Side-chain swaps in an antibody Fv against HycI

The target was the hydrogenase maturation peptidase HycI from Chloroflexota.

Target sequence (residues unprefixed): MPRVAFVGIGNEFNADDCVGPLIARKLAAKLKPRENVLILDAGTAPENFSGTLRKFQPDLVVLIDAVDMEQPVGTIAWLPWDAVEGMDAFTHGLPPSVLGAYLRQELGCEVGILGIQPASLTFDQPPAREVIASVTRMMGRIIKILNYQNY

Starting Fv (heavy chain H: and light chain L:, each numbered sequentially): VH: EVQLQQSGPGLVKPSQTLSLTCAISGDSINDASMAWNWIRQSPSRGLEWLGRTFPFYHGYNDYAVSVKSRITINPDTSKNQFSLQLNSVTPEDTAVYYCARVNISGDSSEPGLALGVWGQGTMVTVSS VL: QAVVTQPASVSGSPGQSITISCTGTSSAIGYSGYISWYQQHPGKAPKLIIYEVSKRPSGISYRFSGSKSGNTASLTISGLQAEDEANYYCSSYSYHISFGGGTKVTVL

Structure prediction before any mutation:
Amino acid sequence: MPRVAFVGIGNEFNADDCVGPLIARKLAAKLKPRENVLILDAGTAPENFSGTLRKFQPDLVVLIDAVDMEQPVGTIAWLPWDAVEGMDAFTHGLPPSVLGAYLRQELGCEVGILGIQPASLTFDQPPAREVIASVTRMMGRIIKILNYQNY
Amino acid sequence: EVQLQQSGPGLVKPSQTLSLTCAISGDSINDASMAWNWIRQSPSRGLEWLGRTFPFYHGYNDYAVSVKSRITINPDTSKNQFSLQLNSVTPEDTAVYYCARVNISGDSSEPGLALGVWGQGTMVTVSS
Amino acid sequence: QAVVTQPASVSGSPGQSITISCTGTSSAIGYSGYISWYQQHPGKAPKLIIYEVSKRPSGISYRFSGSKSGNTASLTISGLQAEDEANYYCSSYSYHISFGGGTKVTVL
């Protein structure tokens, strides 16, 4: 079975930027431990987890983050790791394209981004209801896919 | 404690390459939590971000669209410095050039995602 | 190509409060948590005075405060003093870094 790592990225205190950490924590709470699945709440410092990922030896790393795709709030999209270059209002100081390139080179894995369109990234505000609904849908889809592929 | 010291010629002829260096003391540029930037300032365009390098991430670069075809930023971790090269300059490239550091880590109480530490600036005039 | 817009100048008398606006798009300001402000005296490099909309770095006077409402970020200087006479720049940190055109503050 391919080895998959889900990495939640974002600032849980900045409104819709909480989606990555939130999904990671919810997945970890709902899934039994599986040898070929790793779930990380990386917060705002995904660069600190390269050692953990190297030890796990993934075939695929899925970065989960809020991405301004100029789409309706709550839109969910799968993006190639290099497709987000130049997208505005990205929520993390280390661009996913830089992190993605680094991980691919260092680990020999594939990297993709599972993005959610935010309404707000403002400090000390709650996430939008539409975004929370999308978190629920995304989590359900991830669990369904993992079960279908017999993870 | 962290200081950025710039060097390089202040006069460059049109069509030549502008070349500047920023040396860092008090910390290493090879840091997973830092990005190293070049900015310039002119009366006509104000402050303008030119690009950045991520030395820890194999020196990957990210450049402003306006200069992307002409710019190169190179880290040199052995000398703890990073450079700017801007090819084929014109008088419109006349500006004060600054290097600056951004803390990209969210797990620090220090200012993040802002230009927290600046070099002293280098006036570069492009003229015959 | 200014993604964010500032007034060219603002003036006030010593002891008064002044506010500088920084207006942009929803992506540049509205849902960005990473708005910063810089003070620049003549001949010197810019100095960070506000980050993340409203936070002050160590050593920055409490007279400087930041806020945001909708697509407008604001820098307020209370108790205006002669040394506050400088240029002030807002900046939006998103994928790239954008600067406003700057605001000259004159202390009357």

All structures and binding outcomes here were predicted by computation, not measured.

Trial 1. The swap L:S27I replaced a CDR-L1 serine that only grazed the target's D68 and D88. It scored below the starting design, which remained the incumbent. Isoleucine rested against both aspartates, probably shielding their charges from water without offering a polar partner.

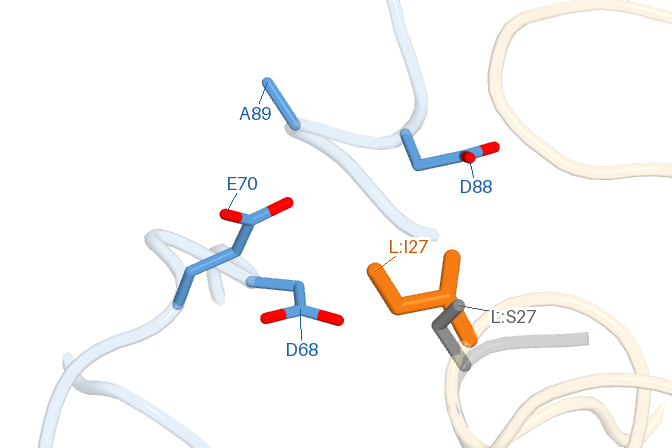
L:S27I near target D68, E70 and D88, with the old side chain gray, the new one orange and target residues blue. In every panel, a dashed line is a polar contact in that particular model; some don't hold up in repeat predictions, and the text doesn't count them.

Trial 2. L:S27L put leucine in place of the same serine beside D68 and D88. Predicted affinity decreased sharply. No reliable pose emerged, but the result again suggested that a hydrocarbon side chain suited this acidic patch poorly.

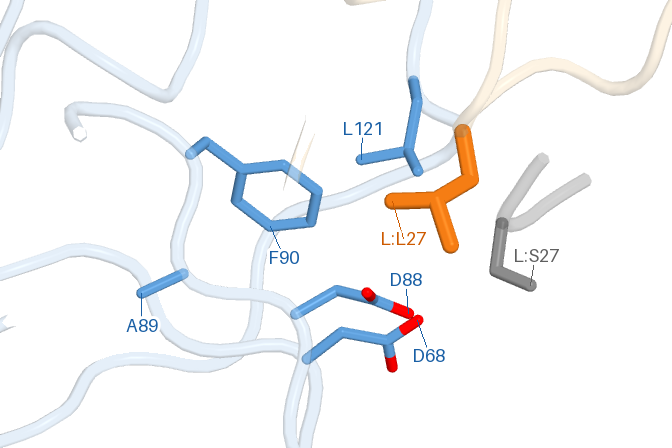
L:S27L near target D68, D88 and F90.

Trial 3. H:Y57S shortened a CDR-H2 tyrosine that lay against E47, L94, V98 and Y102. The variant scored far below the incumbent and could not be placed with confidence. Serine was presumably too small to cover that largely hydrophobic surface.

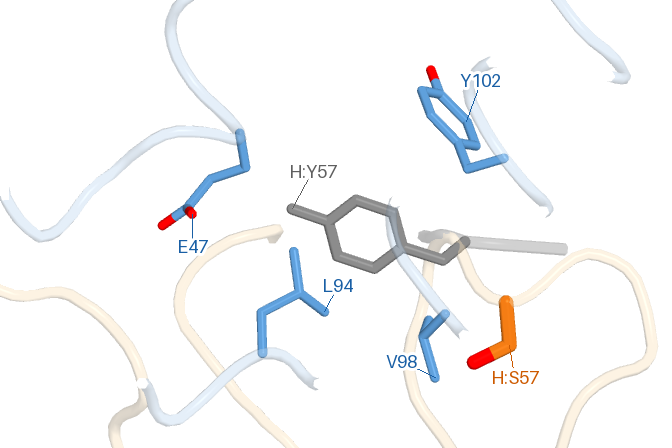
H:Y57S overlaid on the incumbent's pose, with target E47, L94, V98 and Y102.

Trial 4. H:M34Y changed a CDR-H1 methionine that had no consistent target contact. Predicted affinity was essentially unchanged, and the incumbent stayed. Tyrosine did not engage the target either, which probably explained the tie. Elsewhere, H:L113 gained contact with H92 while L:Y95 lost P95.

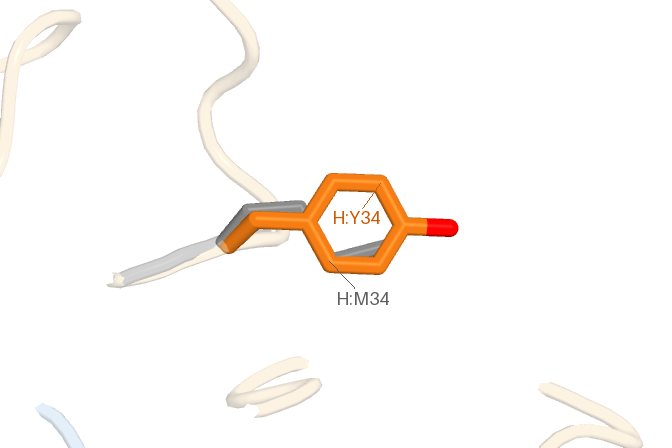
H:M34Y, with no target residue close enough to draw.

Trial 5. H:G112Y added a ring at a CDR-H3 glycine that lacked any steady contact. Predicted affinity increased, and this design became the incumbent. Tyrosine lay against T44, H:A32 met E47, H:S105 hydrogen-bonded to E47, and H:G106 bonded backbone to backbone with T44. Gains so widely spread suggested that replacing the flexible glycine had steadied the loop.

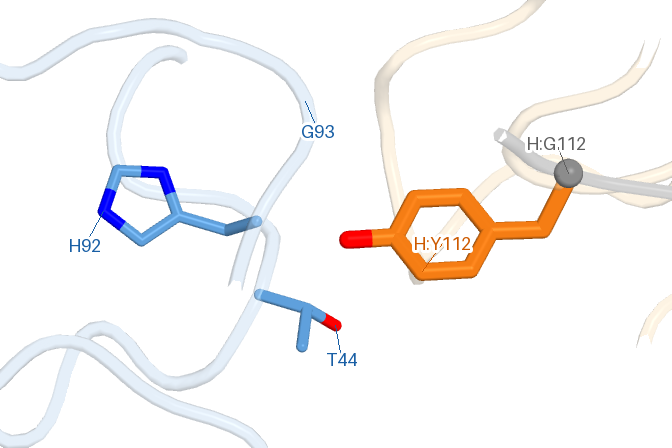
H:G112Y near target T44, H92 and G93.

Trial 6. H:Y57M exchanged the tyrosine covering L94, V98 and Y102 for methionine. The result scored far below the incumbent, with no dependable pose. Taken with the serine swap, this implied that the site needed something of tyrosine's shape or hydroxyl, which a flexible hydrophobic chain could not supply.

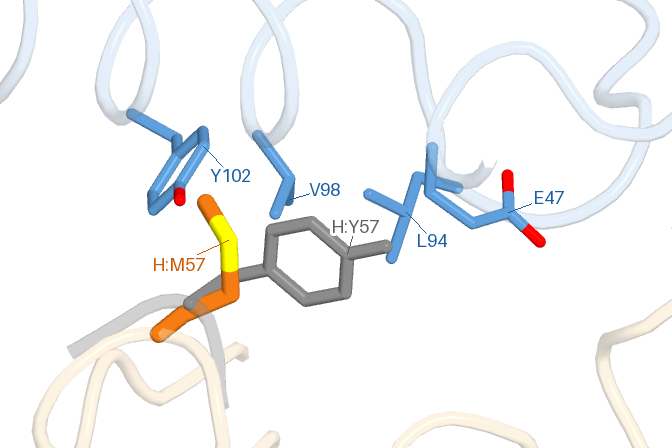
H:Y57M near target L94, V98 and Y102.

Trial 7. L:S27R, L:Y31R, L:S32N and L:S94T came together. Beforehand, L:S27 brushed D88, L:Y31 bonded to T122 through its backbone, L:S32 grazed T122, and L:S94 hydrogen-bonded to D88. The combination scored above the incumbent and replaced it. L:R27 formed salt bridges with D68 and E70 and hydrogen bonds to the backbones of D68 and D88. L:R31 also paired with D68, touched A119 and bonded backbone to backbone with L121. L:N32 and L:T94 behaved like their predecessors, while H:Y60 gained S97 and A101 and L:K55 reached F123. Positive charge meeting the acidic patch was the likeliest explanation, though no swap was isolated.

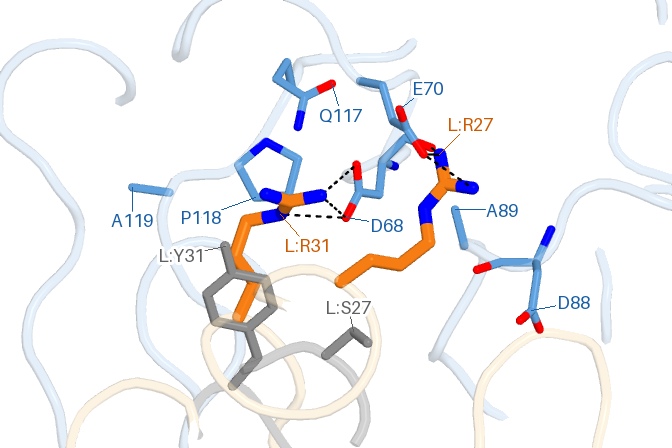
L:Y31R and L:S27R near target D68, E70, D88 and A119.

Trial 8. H:S33D altered a CDR-H1 serine in faint contact with E47. Predicted affinity decreased. The new carboxylate sat close to that of E47, where like charges probably repelled, and H:L113 lost its contact with H92.

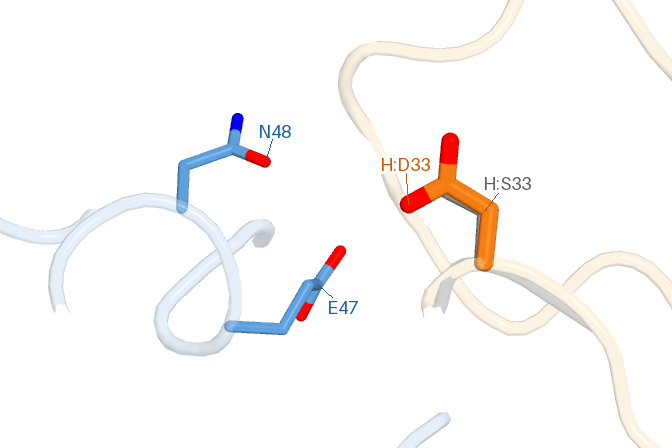
H:S33D near target E47 and N48.

Trial 9. L:Y95R replaced a CDR-L3 tyrosine that rested on E85 and P95 and hydrogen-bonded to S97. It scored below the incumbent. Arginine contacted D88 instead, without a salt bridge, and H:Y60 lost E85, S97 and A101. The two tyrosines may therefore have supported each other on this surface.

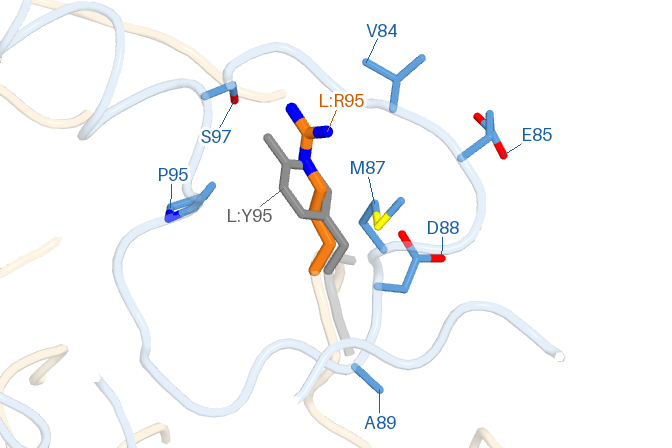
L:Y95R near target E85, D88, P95 and S97.

Trial 10. This trial combined H:F54V, H:D107Q, L:R27K and L:E52Q. H:F54 had covered L94, P95 and V98, H:D107 had touched A45 and bonded to N48, L:R27 had bridged D68 and E70, and L:E52 had bonded to N14. Predicted affinity decreased. Valine reached only L94, H:Q107 kept only N48, and L:Q52 lost the N14 bond. Lysine paired with E70 and D88 but lacked arginine's backbone bonds. H:Y60 also lost contacts, although H:F56 and H:H58 gained some. Thinner hydrophobic cover and lost hydrogen bonds could both have contributed.

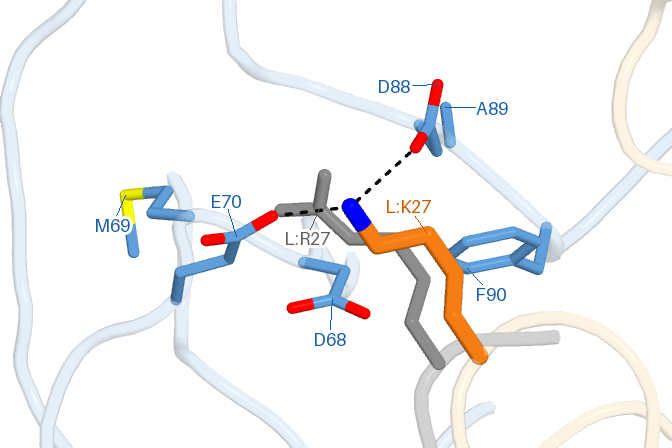
L:R27K near target D68, E70 and D88.

Trial 11. H:F56L, H:Y60Q, L:R27G and L:Y95F were made at once. H:F56 had leaned on Y102, H:Y60 had spanned E85, S97, V98 and A101, L:R27 had held the acidic patch, and L:Y95 had met E85, P95 and S97. A large decrease in predicted affinity followed, and the pose was uncertain. Losing rings, hydroxyls and a charge together plausibly removed too much of the interface.

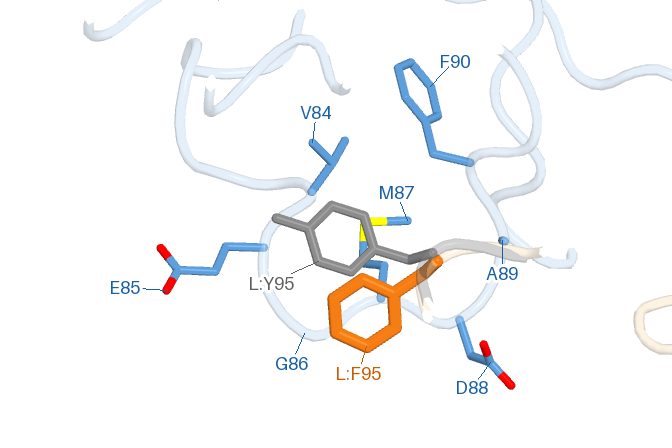
L:Y95F overlaid on the incumbent's pose, with target E85, M87 and D88.

Trial 12. The swaps were H:S105G, H:E110G, L:R27S and L:Y95R. H:S105 had bonded to E47, H:E110 had no regular partner, and L:R27 and L:Y95 had the contacts just described. This design scored below the incumbent. The E47 bond and the L:R27 salt bridges disappeared, while H:G110 stayed unengaged. L:R95 now formed a salt bridge with E85 and bonded to the backbones of V84 and E85, apparently too little to repay the losses.

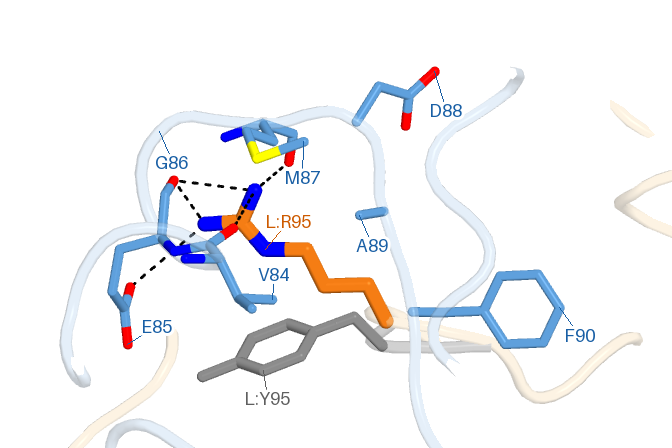
L:Y95R near target V84, E85 and D88.

Trial 13. H:A32K, H:Y57F, H:L113T and L:T94Y changed residues that contacted, respectively, E47, the surface of L94, V98 and Y102, the loop at H92 and G93, and D88. Predicted affinity decreased steeply. Without a trustworthy pose, contacts could not explain why. The H:Y57 hydroxyl might have mattered, but so might any accompanying swap.

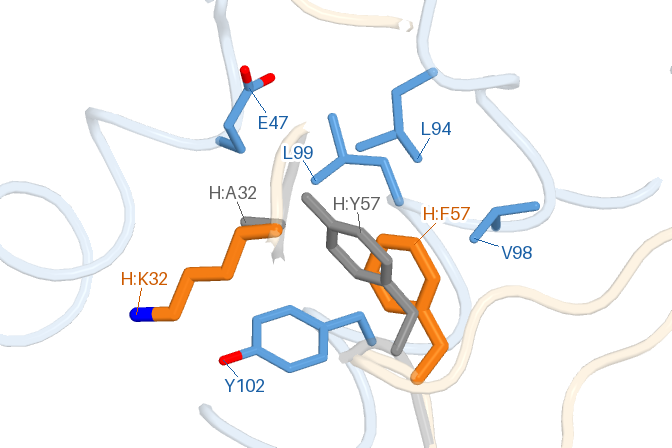
H:Y57F and H:A32K overlaid on the incumbent's pose, with target E47, L94, V98 and Y102.

Trial 14. H:Y112T replaced the tyrosine that lay on T44 and, in this incumbent, hydrogen-bonded to the G93 backbone. The variant scored about level and was not adopted. Threonine made no lasting target contact, while light-chain contacts shifted around V84 and D88. The ring thus seemed dispensable, consistent with the earlier gain having come from removing glycine.

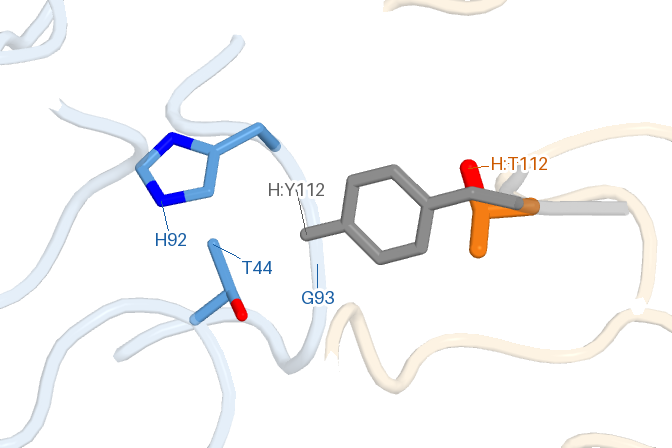
H:Y112T near target T44, H92 and G93.

Trial 15. The light chain received L:R27K, L:Y34Q, L:T94V and L:Y95I. The old residues had engaged, in order, the acidic patch, N14 and D17, D88, and the surface of E85, P95 and S97. Predicted affinity decreased. Lysine kept a salt bridge only with E70, and glutamine merely skimmed N14 and T91. Valine touched A89, isoleucine touched D88, and H:Y60 again lost E85, S97 and A101. The collective loss of polar contacts was a likely cause.

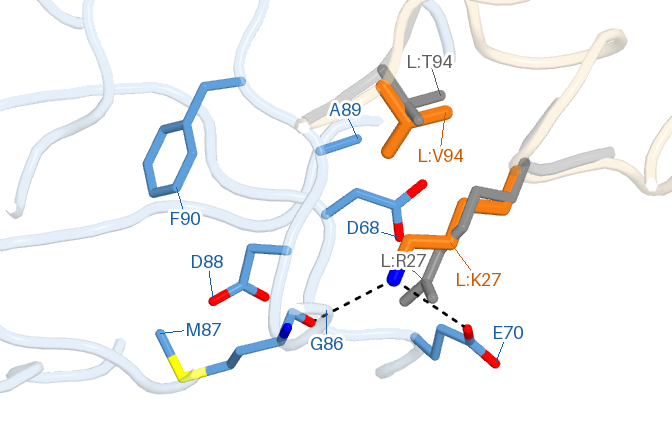
L:R27K and L:T94V near target D68, E70, D88 and A89.

Trial 16. H:F54L, H:F56W, H:I104N and L:R27Y were tried together. The phenylalanines had between them covered L94, P95, V98 and Y102, H:I104 had sat on G93 and L94, and L:R27 had bridged D68 and E70. The design scored far below the incumbent and yielded no convincing pose. Disturbed hydrophobic fit and lost charge pairing were both possible reasons.

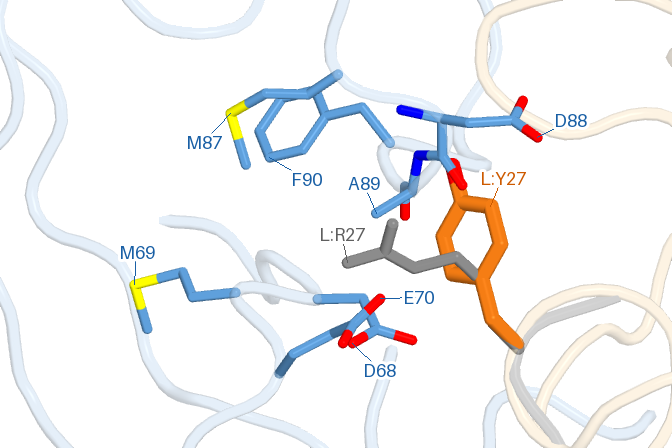
L:R27Y overlaid on the incumbent's pose, with target D68, E70 and D88.

Trial 17. H:F56H, H:N103G, L:R27S and L:H96G were combined. H:F56 had touched Y102 and L:R27 the acidic patch, whereas H:N103 had no stable contact and L:H96 only brushed D88. Predicted affinity decreased greatly. The Fv took a different pose, with H:H56 still on Y102, L:S27 making a backbone hydrogen bond to N11, and neither glycine engaged. Looser loops and the missing arginine may have allowed the shift.

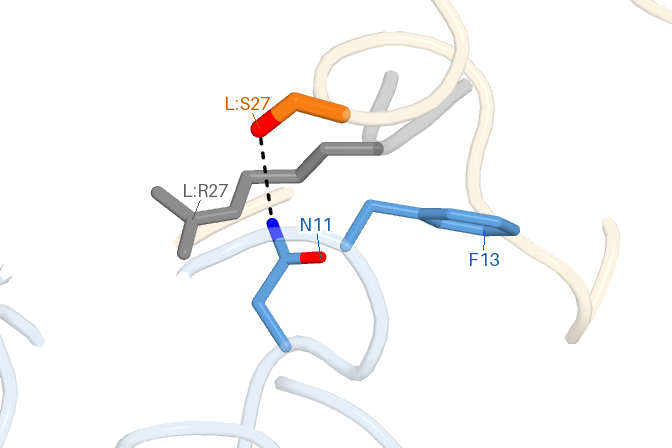
L:R27S near target N11 and F13, with the old binder overlaid on the new pose.

The best design overall came from trial 7. It carried H:G112Y, L:S27R, L:Y31R, L:S32N and L:S94T, scored far above the start, and had a confidently predicted interface.

Final sequence: VH: EVQLQQSGPGLVKPSQTLSLTCAISGDSINDASMAWNWIRQSPSRGLEWLGRTFPFYHGYNDYAVSVKSRITINPDTSKNQFSLQLNSVTPEDTAVYYCARVNISGDSSEPYLALGVWGQGTMVTVSS VL: QAVVTQPASVSGSPGQSITISCTGTSRAIGRNGYISWYQQHPGKAPKLIIYEVSKRPSGISYRFSGSKSGNTASLTISGLQAEDEANYYCSSYTYHISFGGGTKVTVL

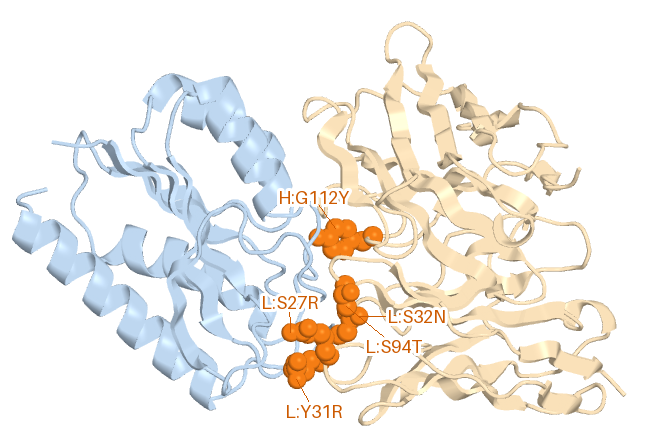
The final complex, with the target pale blue, the binder pale orange and side chains that differ from the start as orange spheres.

The predictions favored a binder that matched two different surfaces. Over the target's L94, P95, V98 and Y102, they favored aromatic side chains at H:F54, H:F56, H:Y57 and H:Y60, with hydrophobic H:I104 alongside. The evidence was clearest for H:Y57, the only one of these swapped alone. At the acidic patch of D68, E70 and D88, they favored positive charges and hydrogen-bond donors, supplied as a group by L:R27, L:R31 and L:T94.

They also favored keeping L:Y95 beside E85, P95 and S97, and having tyrosine or threonine rather than glycine at H:112. They disfavored aliphatic side chains at L:27, a negative charge at H:33 next to E47, and removal of the ring at H:57.